# Designing a minibinder for a nuclear transport factor 2 family protein

The target is a nuclear transport factor 2 family protein from Oxalobacteraceae.

Target sequence: MKRSLLLLLFAASPLLARATEATDNQLIEQAVRDYIESQHKPDAERMARSLDPKLAKRTYWQAADGTQFIMNTDRDTMIRVAQTYNKDGARFPAQPRVDIKILDVDQRVATVKLTADDWIDYMHLYKNQGSEWKIINVLWQYHDTSRQVSKK

Starting binder sequence: DDDDEEEEEELEEEVIEIFEELLLESQEDGDGSMEEIFAKFLPKIAKKLLGNPKKEDKAIQIFFSMVR

A model of the two together, with the target as the first chain:
């Protein structure tokens, strides 16, 4: 092998190599898009790949009798949500709202605010050993907090 | 048309009633998972709907719209 050919291969610019890699921010955004867009257009596999198996999704809730508690939703339930929420095509506008704000990224953990049509989702994501970003915590509420109650 | 809207509103009220009952139960028992609540929801709603599959499908859709 000629030395000049080896130098050309080895001199492939580090800047060019960096330009072709997906950034952590891009991968975090993709995970959040898989999460919300799989609810717009039903897609169980897309939802599933966005979520860690130990997903803890929580919100506060008030029952009709005034009892207050935390409502929990797990990964398997969110996969069913993706299949069912917009099954009839009437639950979202033609161009659903997806506002993703990455609040912080620190090596293998991230905090994201997702603002959708009806909900605000604060999310924690982590990067696994395969360098995939997964949603593992969600704390959410409706924009209209009067909806955080069961009706009497 | 009016009958369809009234029937769907009645179905939604039934789903909410069962869901709230189960949600309060889950707080007392310490079982908090929505999957466990849904597993208890299905037989209760099926019993009230006399096994009507179209109404059951709609009830399930309403349930998951509530827990999103």
């Amino acid at each position: 092998m000629k030395r000049s050919l080896l130098l050309l291969l080895f001199a492939a610019s580090p800047l060019l190599a960096r330009a072709t890699e997906a950034t952590d921010n891009q991968l975090i955004e993709q995970a959040v898009r898989d999460y919300i867009e799989s609810q717009h257009k039903p897609d169980a596999e897309r939802m599933a790949r966005s979520l860690d198996p130990k997903l803890a999704k929580r919100t506060y809730w008030q029952a009709a009798d005034g009892t207050q508690f935390i409502m929990n939703t797990d990964r398997d339930t969110m996969i069913r949500v993706a299949q069912t929420y917009n099954k009839d095509g009437a639950r979202f506008p033609a161009q659903p709202r997806v506002d993703i704000k990455i609040l912080d990224v620190d090596q293998r953990v991230a905090t994201v605010k997702l603002t959708a049509d009806d909900w605000i989702d604060y999310m924690h994501l982590y990067k696994n050993q395969g360098s995939e970003w997964k949603i593992i915590n969600v704390l959410w509420q409706y924009h209209d907090t009067s909806r955080q109650v069961s009706k009497k | 048309d009016d009958d369809d809207e009234e029937e769907e509103e009645e179905l939604e009220e039934e789903v909410i009633e069962i869901f709230e009952e189960l949600l309060l139960e889950s707080q007392e028992d310490g079982d908090g998972s929505m999957e466990e609540i849904f597993a208890k929801f299905l037989p209760k709603i099926a019993k009230k709907l006399l096994g009507n599959p179209k109404k059951e499908d709609k009830a399930i859709q309403i349930f998951f719209s509530m827990v999103r």

Every structure and every effect on binding described here is a computed prediction, not a measurement.

## Round 1: glutamine 27 to aspartate, glutamate 28 to aspartate

The variant ranks level with the starting binder, which remains the working design. Binder Gln27 lay against target Phe69, whereas neither aspartate finds a lasting partner, so that loop contact appears dispensable.

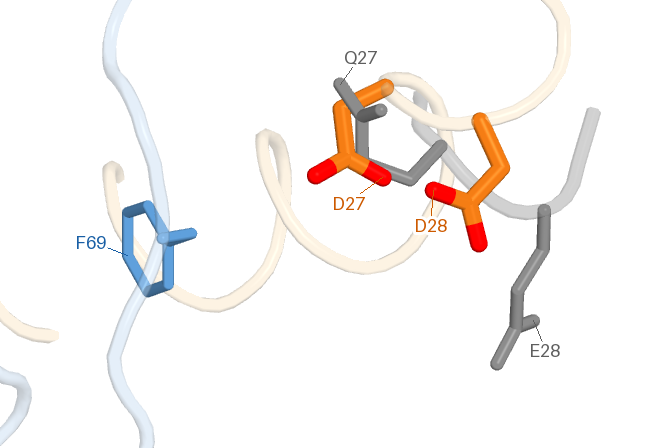
Aspartates 27 and 28 near target Phe69, with the old binder overlaid on the new pose, old side chains gray, new ones orange and target residues blue. These views use one predicted model apiece and draw its polar contacts as dashes; the text counts only contacts that most of the models share.

## Round 2: phenylalanine 38 to proline, valine 67 to alanine

Predicted affinity falls, and both edits are dropped. Binder Phe38 rested against target Arg80, and the Val67 backbone hydrogen-bonded to target Thr73. The variant cannot be placed reliably. Proline may disrupt the second helix, but neither edit is isolated.

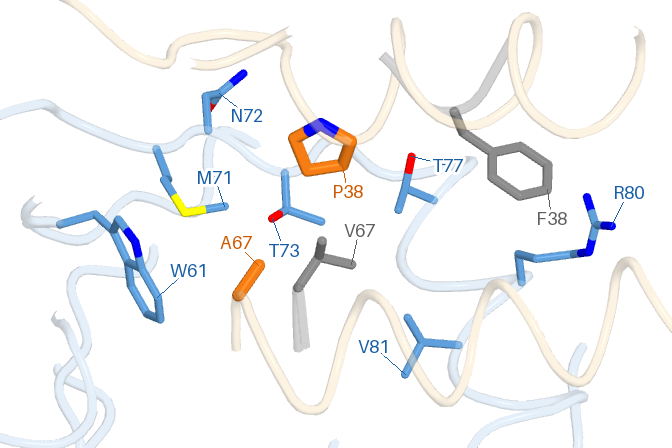
Phenylalanine 38 to proline and valine 67 to alanine, with target residues including Thr73 and Arg80.

## Round 3: arginine 68 to lysine

Predicted affinity is essentially unchanged, and arginine stays. This terminal binder residue hydrogen-bonds to target Gln39 and forms a salt bridge with target Asp121. Lysine gives up both but still lies against target Val81, Tyr85 and Trp119, suggesting that another long, positive side chain can serve.

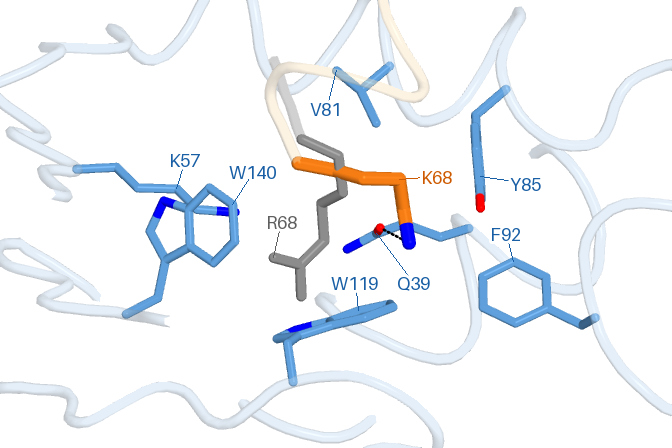
Arginine 68 to lysine, with target residues including Gln39, Val81 and Trp119.

## Round 4: phenylalanine 19 to tryptophan, glutamate 35 to glutamine, arginine 68 to glutamate

This combination scores below the working design and is discarded. Its pose is uncertain. Binder Glu68 would put a negative charge where arginine paired with target Asp121, a plausible penalty. However, the larger ring at binder position 19, beside target Met71, or the edit at 35 could also contribute.

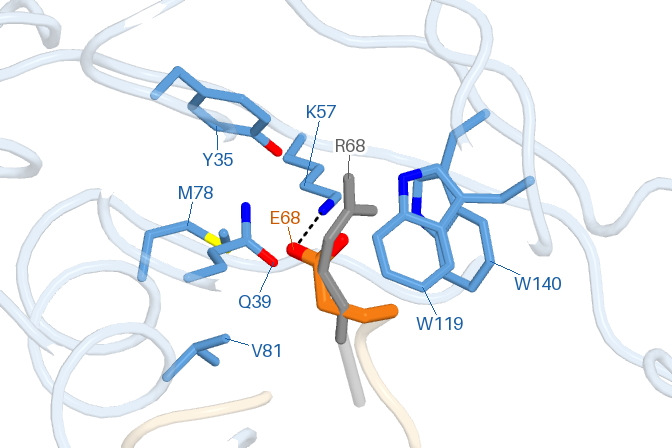
Arginine 68 to glutamate, with target residues including Gln39, Lys57 and Trp119.

## Round 5: leucine 23 to lysine, serine 33 to threonine, phenylalanine 38 to threonine

The variant ranks lower and is set aside. Binder Leu23 covered target Phe69 and Met71, Phe38 met target Arg80, and Ser33 was peripheral. No dependable pose emerges, though a charge on that nonpolar patch and a missing ring are both possible causes.

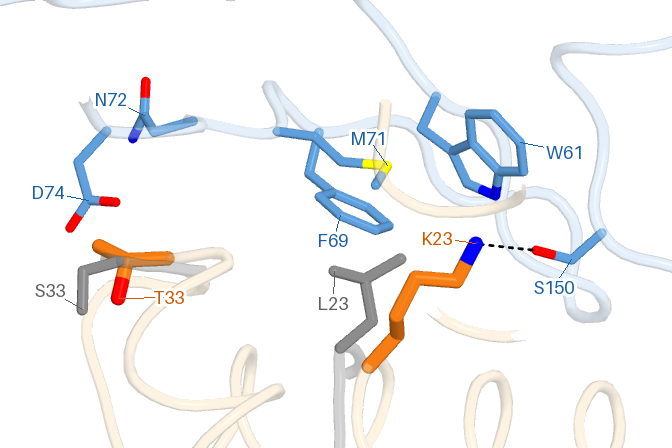
Leucine 23 to lysine and serine 33 to threonine, with target residues including Phe69, Met71 and Asn72.

## Round 6: phenylalanine 64 to valine

Predicted affinity rises sharply, and this becomes the working design. In the binder's third helix, valine keeps the ring's contacts with target Arg80, Val81 and Thr84, exchanging Thr77 for Tyr85. Binder Phe19 and Leu23 now reach target Trp61, and Ser65 makes a backbone hydrogen bond with target Ser150. The smaller side chain may let this particular binder settle differently.

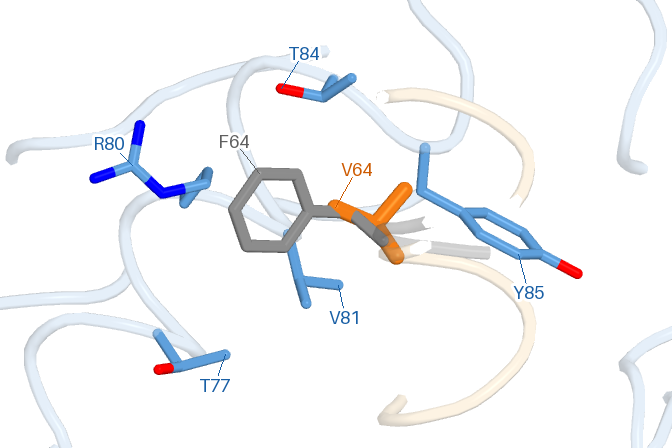
Phenylalanine 64 to valine, with target Thr77, Arg80, Val81, Thr84 and Tyr85.

## Round 7: methionine 34 to lysine

This edit scores far below the working design and is rejected. Methionine, in the binder's second helix, lay against target Met71 and Thr77, while lysine holds no stable contact. The site probably needs a nonpolar chain, since burying a charge is costly.

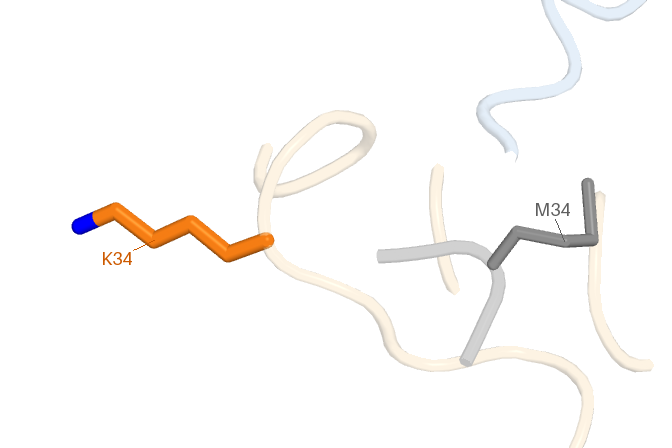
Methionine 34 to lysine, with the old binder overlaid on the new pose and no target residue near enough to draw.

## Round 8: arginine 68 to glutamine

The edit is expected to reduce affinity, so arginine remains. Glutamine preserves the hydrogen bond to target Gln39 but loses the Asp121 salt bridge. Lysine lost that bridge without penalty in round 3, on an earlier design, so positive charge may matter more than the exact pairing.

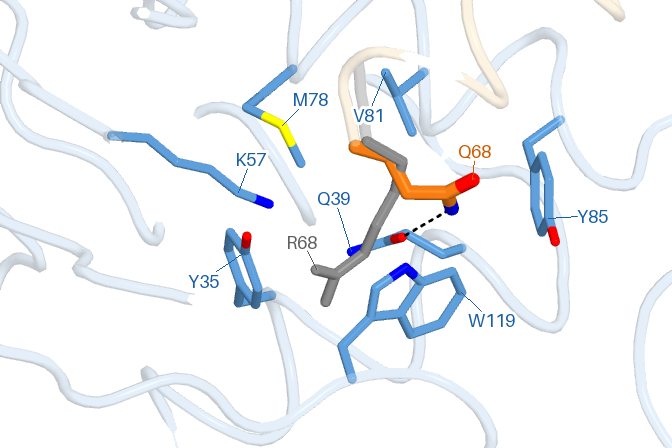
Arginine 68 to glutamine, with target residues including Tyr35, Gln39 and Trp119.

## Round 9: isoleucine 60 to valine, valine 67 to isoleucine, arginine 68 to glutamine

Predicted affinity is much lower, and none of these is kept. Binder Ile60 only grazed target Thr84, and Val67 bonded to target Thr73 through its backbone. Glutamine 68 was unfavorable alone, but without a trustworthy pose the larger drop is unexplained.

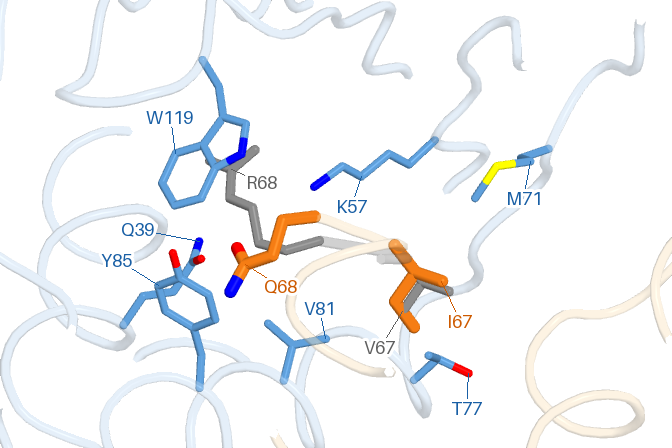
Arginine 68 to glutamine and valine 67 to isoleucine, with target residues including Gln39, Met71 and Val81.

## Round 10: glycine 32 to valine, glutamate 35 to serine

The pair scores above the working design and is carried forward. Where glycine had no regular partner, binder Val32 meets target Phe69 and forms backbone hydrogen bonds with Ile70 and Asn72, as befits valine's preference for extended conformations. Neighboring binder Asp31 gains a salt bridge with target Arg58.

Binder Ser35 gives up glutamate's salt bridge to target Arg80, but replaces a like-charge encounter with target Asp74 with a hydrogen bond. Either edit, or both, could account for the gain.

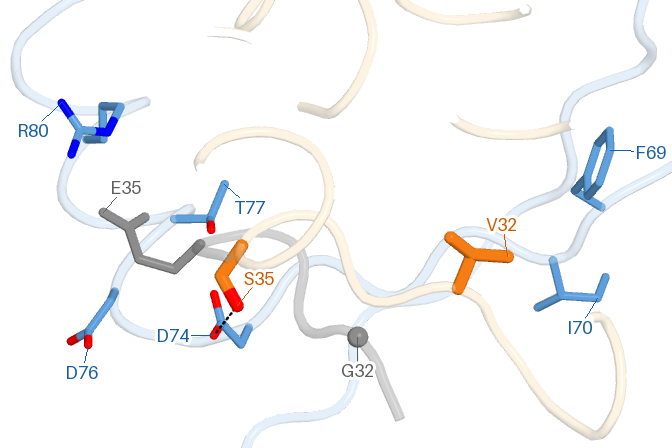
Glycine 32 to valine and glutamate 35 to serine, with target residues including Phe69, Ile70 and Asp74.

## Round 11: glutamate 12 to leucine, lysine 58 to glutamate, valine 64 to phenylalanine

Together these are expected to enhance affinity, and all enter the working design. Binder Leu12 trades a salt bridge with target Lys152 for contact with Val149 and Lys151. Binder Glu58 lies against Lys152, whereas lysine could pair with target Asp88, and binder Glu9 gains a salt bridge to target Lys151.

Restored binder Phe64 touches target Arg80, Val81 and Thr84. Given round 6, the ring may suit the altered binder, or its cost may be outweighed by the new contacts with the target's tail.

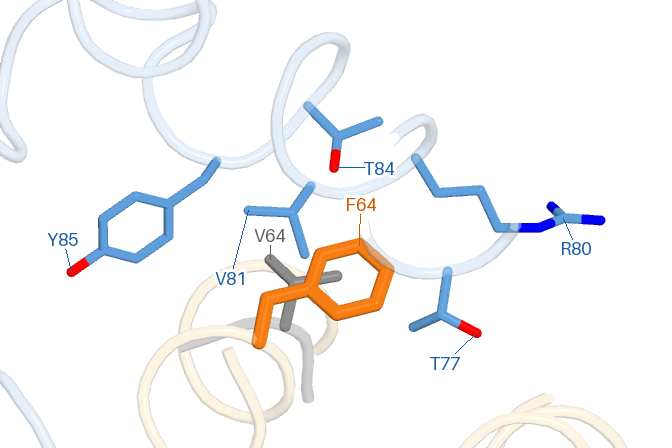
Valine 64 to phenylalanine, with target Thr77, Arg80, Val81, Thr84 and Tyr85.

## Round 12: glutamine 27 to asparagine

The variant ranks lower, and glutamine is retained. Asparagine reaches target Phe69, which glutamine no longer touches, but binder Leu12 loses target Val149 and binder Glu20 loses target Trp61. Those distant losses may outweigh the local gain.

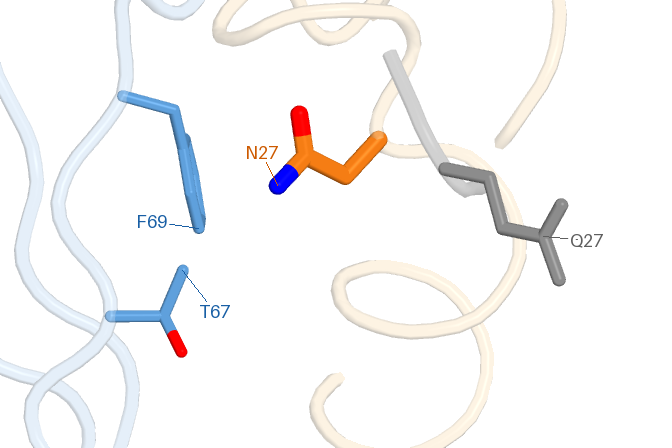
Glutamine 27 to asparagine near target Thr67 and Phe69, with the old binder overlaid on the new pose.

## Round 13: isoleucine 60 to methionine, isoleucine 62 to serine, arginine 68 to lysine

Predicted affinity falls steeply, and the edits are discarded. Binder positions 60 and 62 scarcely meet the target before or after, while Lys68 loses the bonds to target Tyr35, Trp140 and Asp121. Lysine was tolerated earlier, so altered packing within the binder could also be responsible.

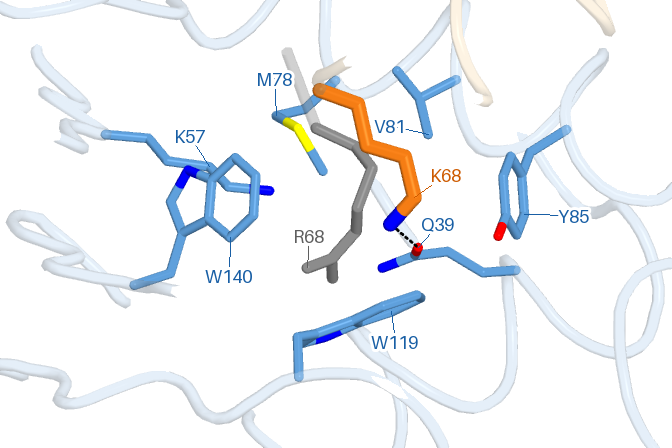
Arginine 68 to lysine, with target residues including Gln39, Trp119 and Trp140.

## Round 14: isoleucine 16 to valine

The variant scores on a par with the working design, which keeps isoleucine. Both side chains reach target Trp61 from the binder's first helix, so the extra carbon seems unnecessary.

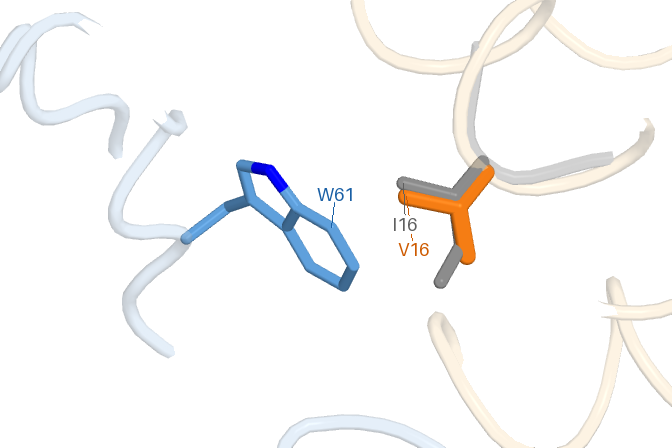
Isoleucine 16 to valine beside target Trp61.

## Round 15: isoleucine 16 to valine, glutamate 36 to valine, methionine 66 to phenylalanine

This set ranks far lower and is not adopted. Binder Met66 spanned target Trp61 and Val149, but phenylalanine reaches only Trp61. Binder Val16 leaves Trp61, and position 36 makes no lasting contact either way. Valine 16 was neutral alone, which points to the other edits or their combination.

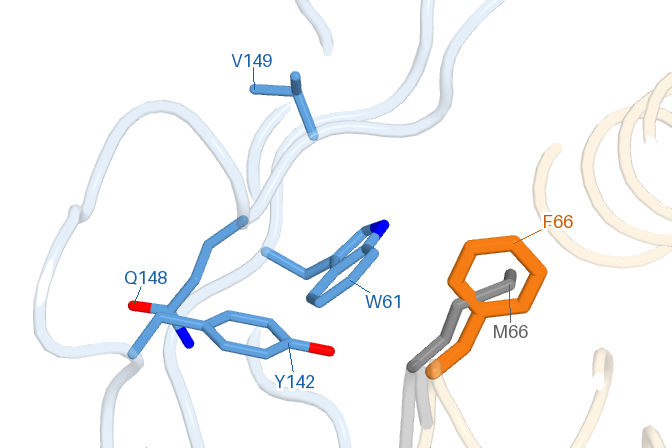
Methionine 66 to phenylalanine, with target Trp61, Tyr142, Gln148 and Val149.

## Round 16: aspartate 31 to valine, methionine 66 to phenylalanine

Predicted affinity is lower, so both edits are dropped. Valine in the binder loop cannot keep aspartate's salt bridge to target Arg58 and only brushes Ile70 and Asn72. Binder Phe66 again misses target Val149. Either loss could matter.

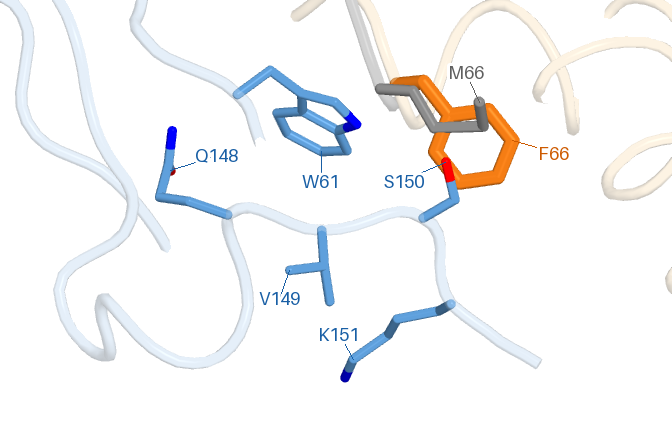
Methionine 66 to phenylalanine, with target residues including Trp61, Val149 and Lys151.

## Round 17: glutamate 20 to aspartate, methionine 66 to phenylalanine, valine 67 to isoleucine

The variant scores below the working design, which stands. The shorter binder Asp20 hydrogen-bonds to target Ser150 instead of Trp61, and the Ile67 backbone bonds to target Lys57 instead of Thr73. As in both other Phe66 variants, binder Glu9 and Leu12 lose contacts with target Lys151 and Val149, respectively. The rigid ring may displace the target's tail, though it is never tested alone.

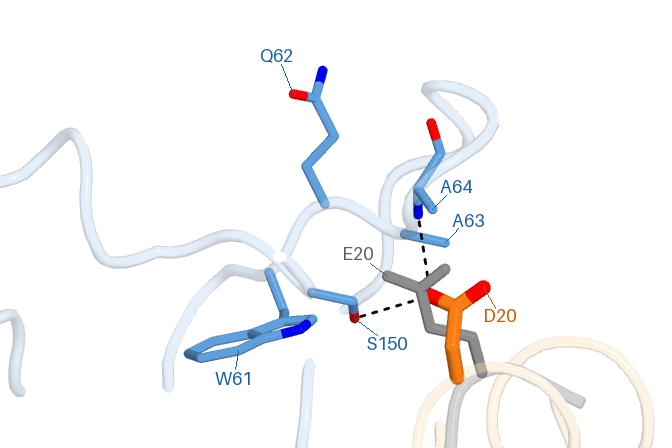
Glutamate 20 to aspartate, with target residues including Trp61, Ala64 and Ser150.

## Round 18: valine 67 to isoleucine

Predicted affinity holds steady, and valine stays. The binder's backbone hydrogen bond to target Thr73 survives, suggesting that isoleucine by itself does not explain rounds 9 and 17.

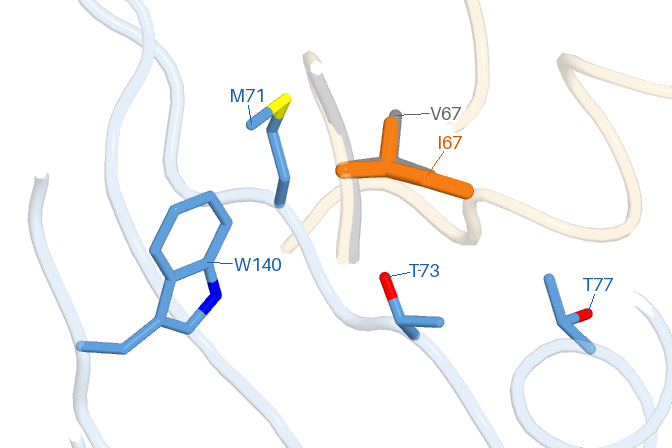
Valine 67 to isoleucine, with target Met71, Thr73, Thr77 and Trp140.

## Round 19: aspartate 31 to serine, glutamate 58 to glutamine

The pair is expected to reduce affinity and is not kept. Binder Ser31 hydrogen-bonds to target Asn72 but forfeits the Arg58 salt bridge, while binder Gln58 leaves target Lys152. Each edit removes an acid facing a basic residue, so weaker charge complementarity is a reasonable inference.

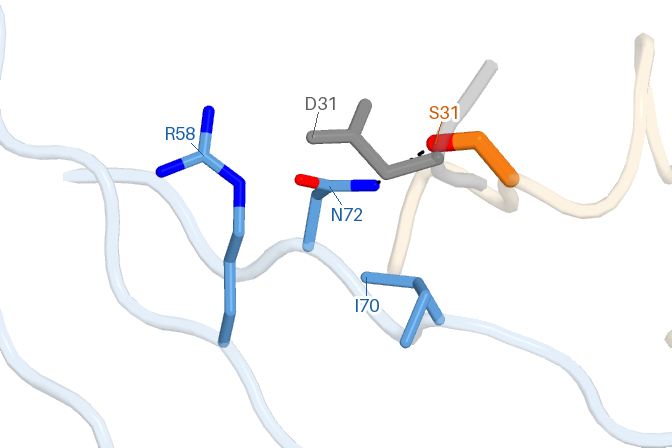
Aspartate 31 to serine, with target Arg58, Ile70 and Asn72.

## What the target wants from a binder

The best design comes from round 11. It ranks far above the start, with a confidently predicted interface, and carries Leu12, Val32, Ser35 and Glu58.

Final binder sequence: DDDDEEEEEELLEEVIEIFEELLLESQEDGDVSMSEIFAKFLPKIAKKLLGNPKKEDEAIQIFFSMVR

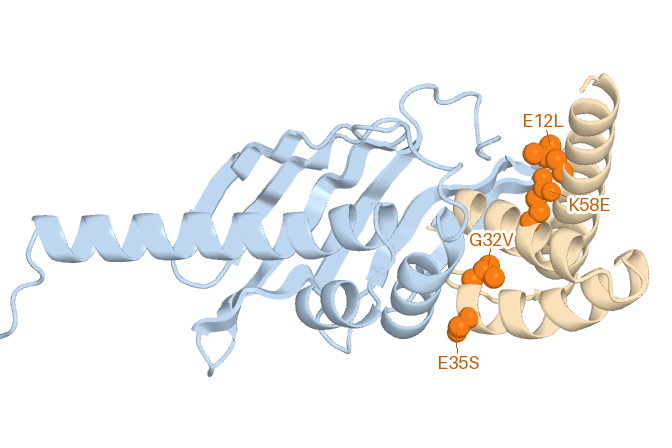
The final complex, with the target pale blue, the binder pale orange and side chains that differ from the start as orange spheres.

The predictions favor nonpolar binder side chains at 16, 19, 23 and 34, over target Trp61, Phe69 and Met71. Binder Val32 adds backbone pairing with that strand, and Ser35 offers a neutral partner to target Asp74. Binder Leu12 and Met66 meet target Val149, while Asp31, Glu9 and Glu58 face target Arg58, Lys151 and Lys152. Most of these preferences rest on contacts or grouped edits.

Binder position 68 favors a long, positive side chain, with arginine reaching target Asp121. Position 64 takes a hydrophobic residue whose best size may depend on the rest of the binder, and positions 16 and 67 each accept valine or isoleucine.

The clearest edits to avoid are lysine at 34, glutamine at 68 and asparagine at 27. On less direct evidence, the predictions also disfavor phenylalanine at 66, replacing Phe38 and removing the acid at 31.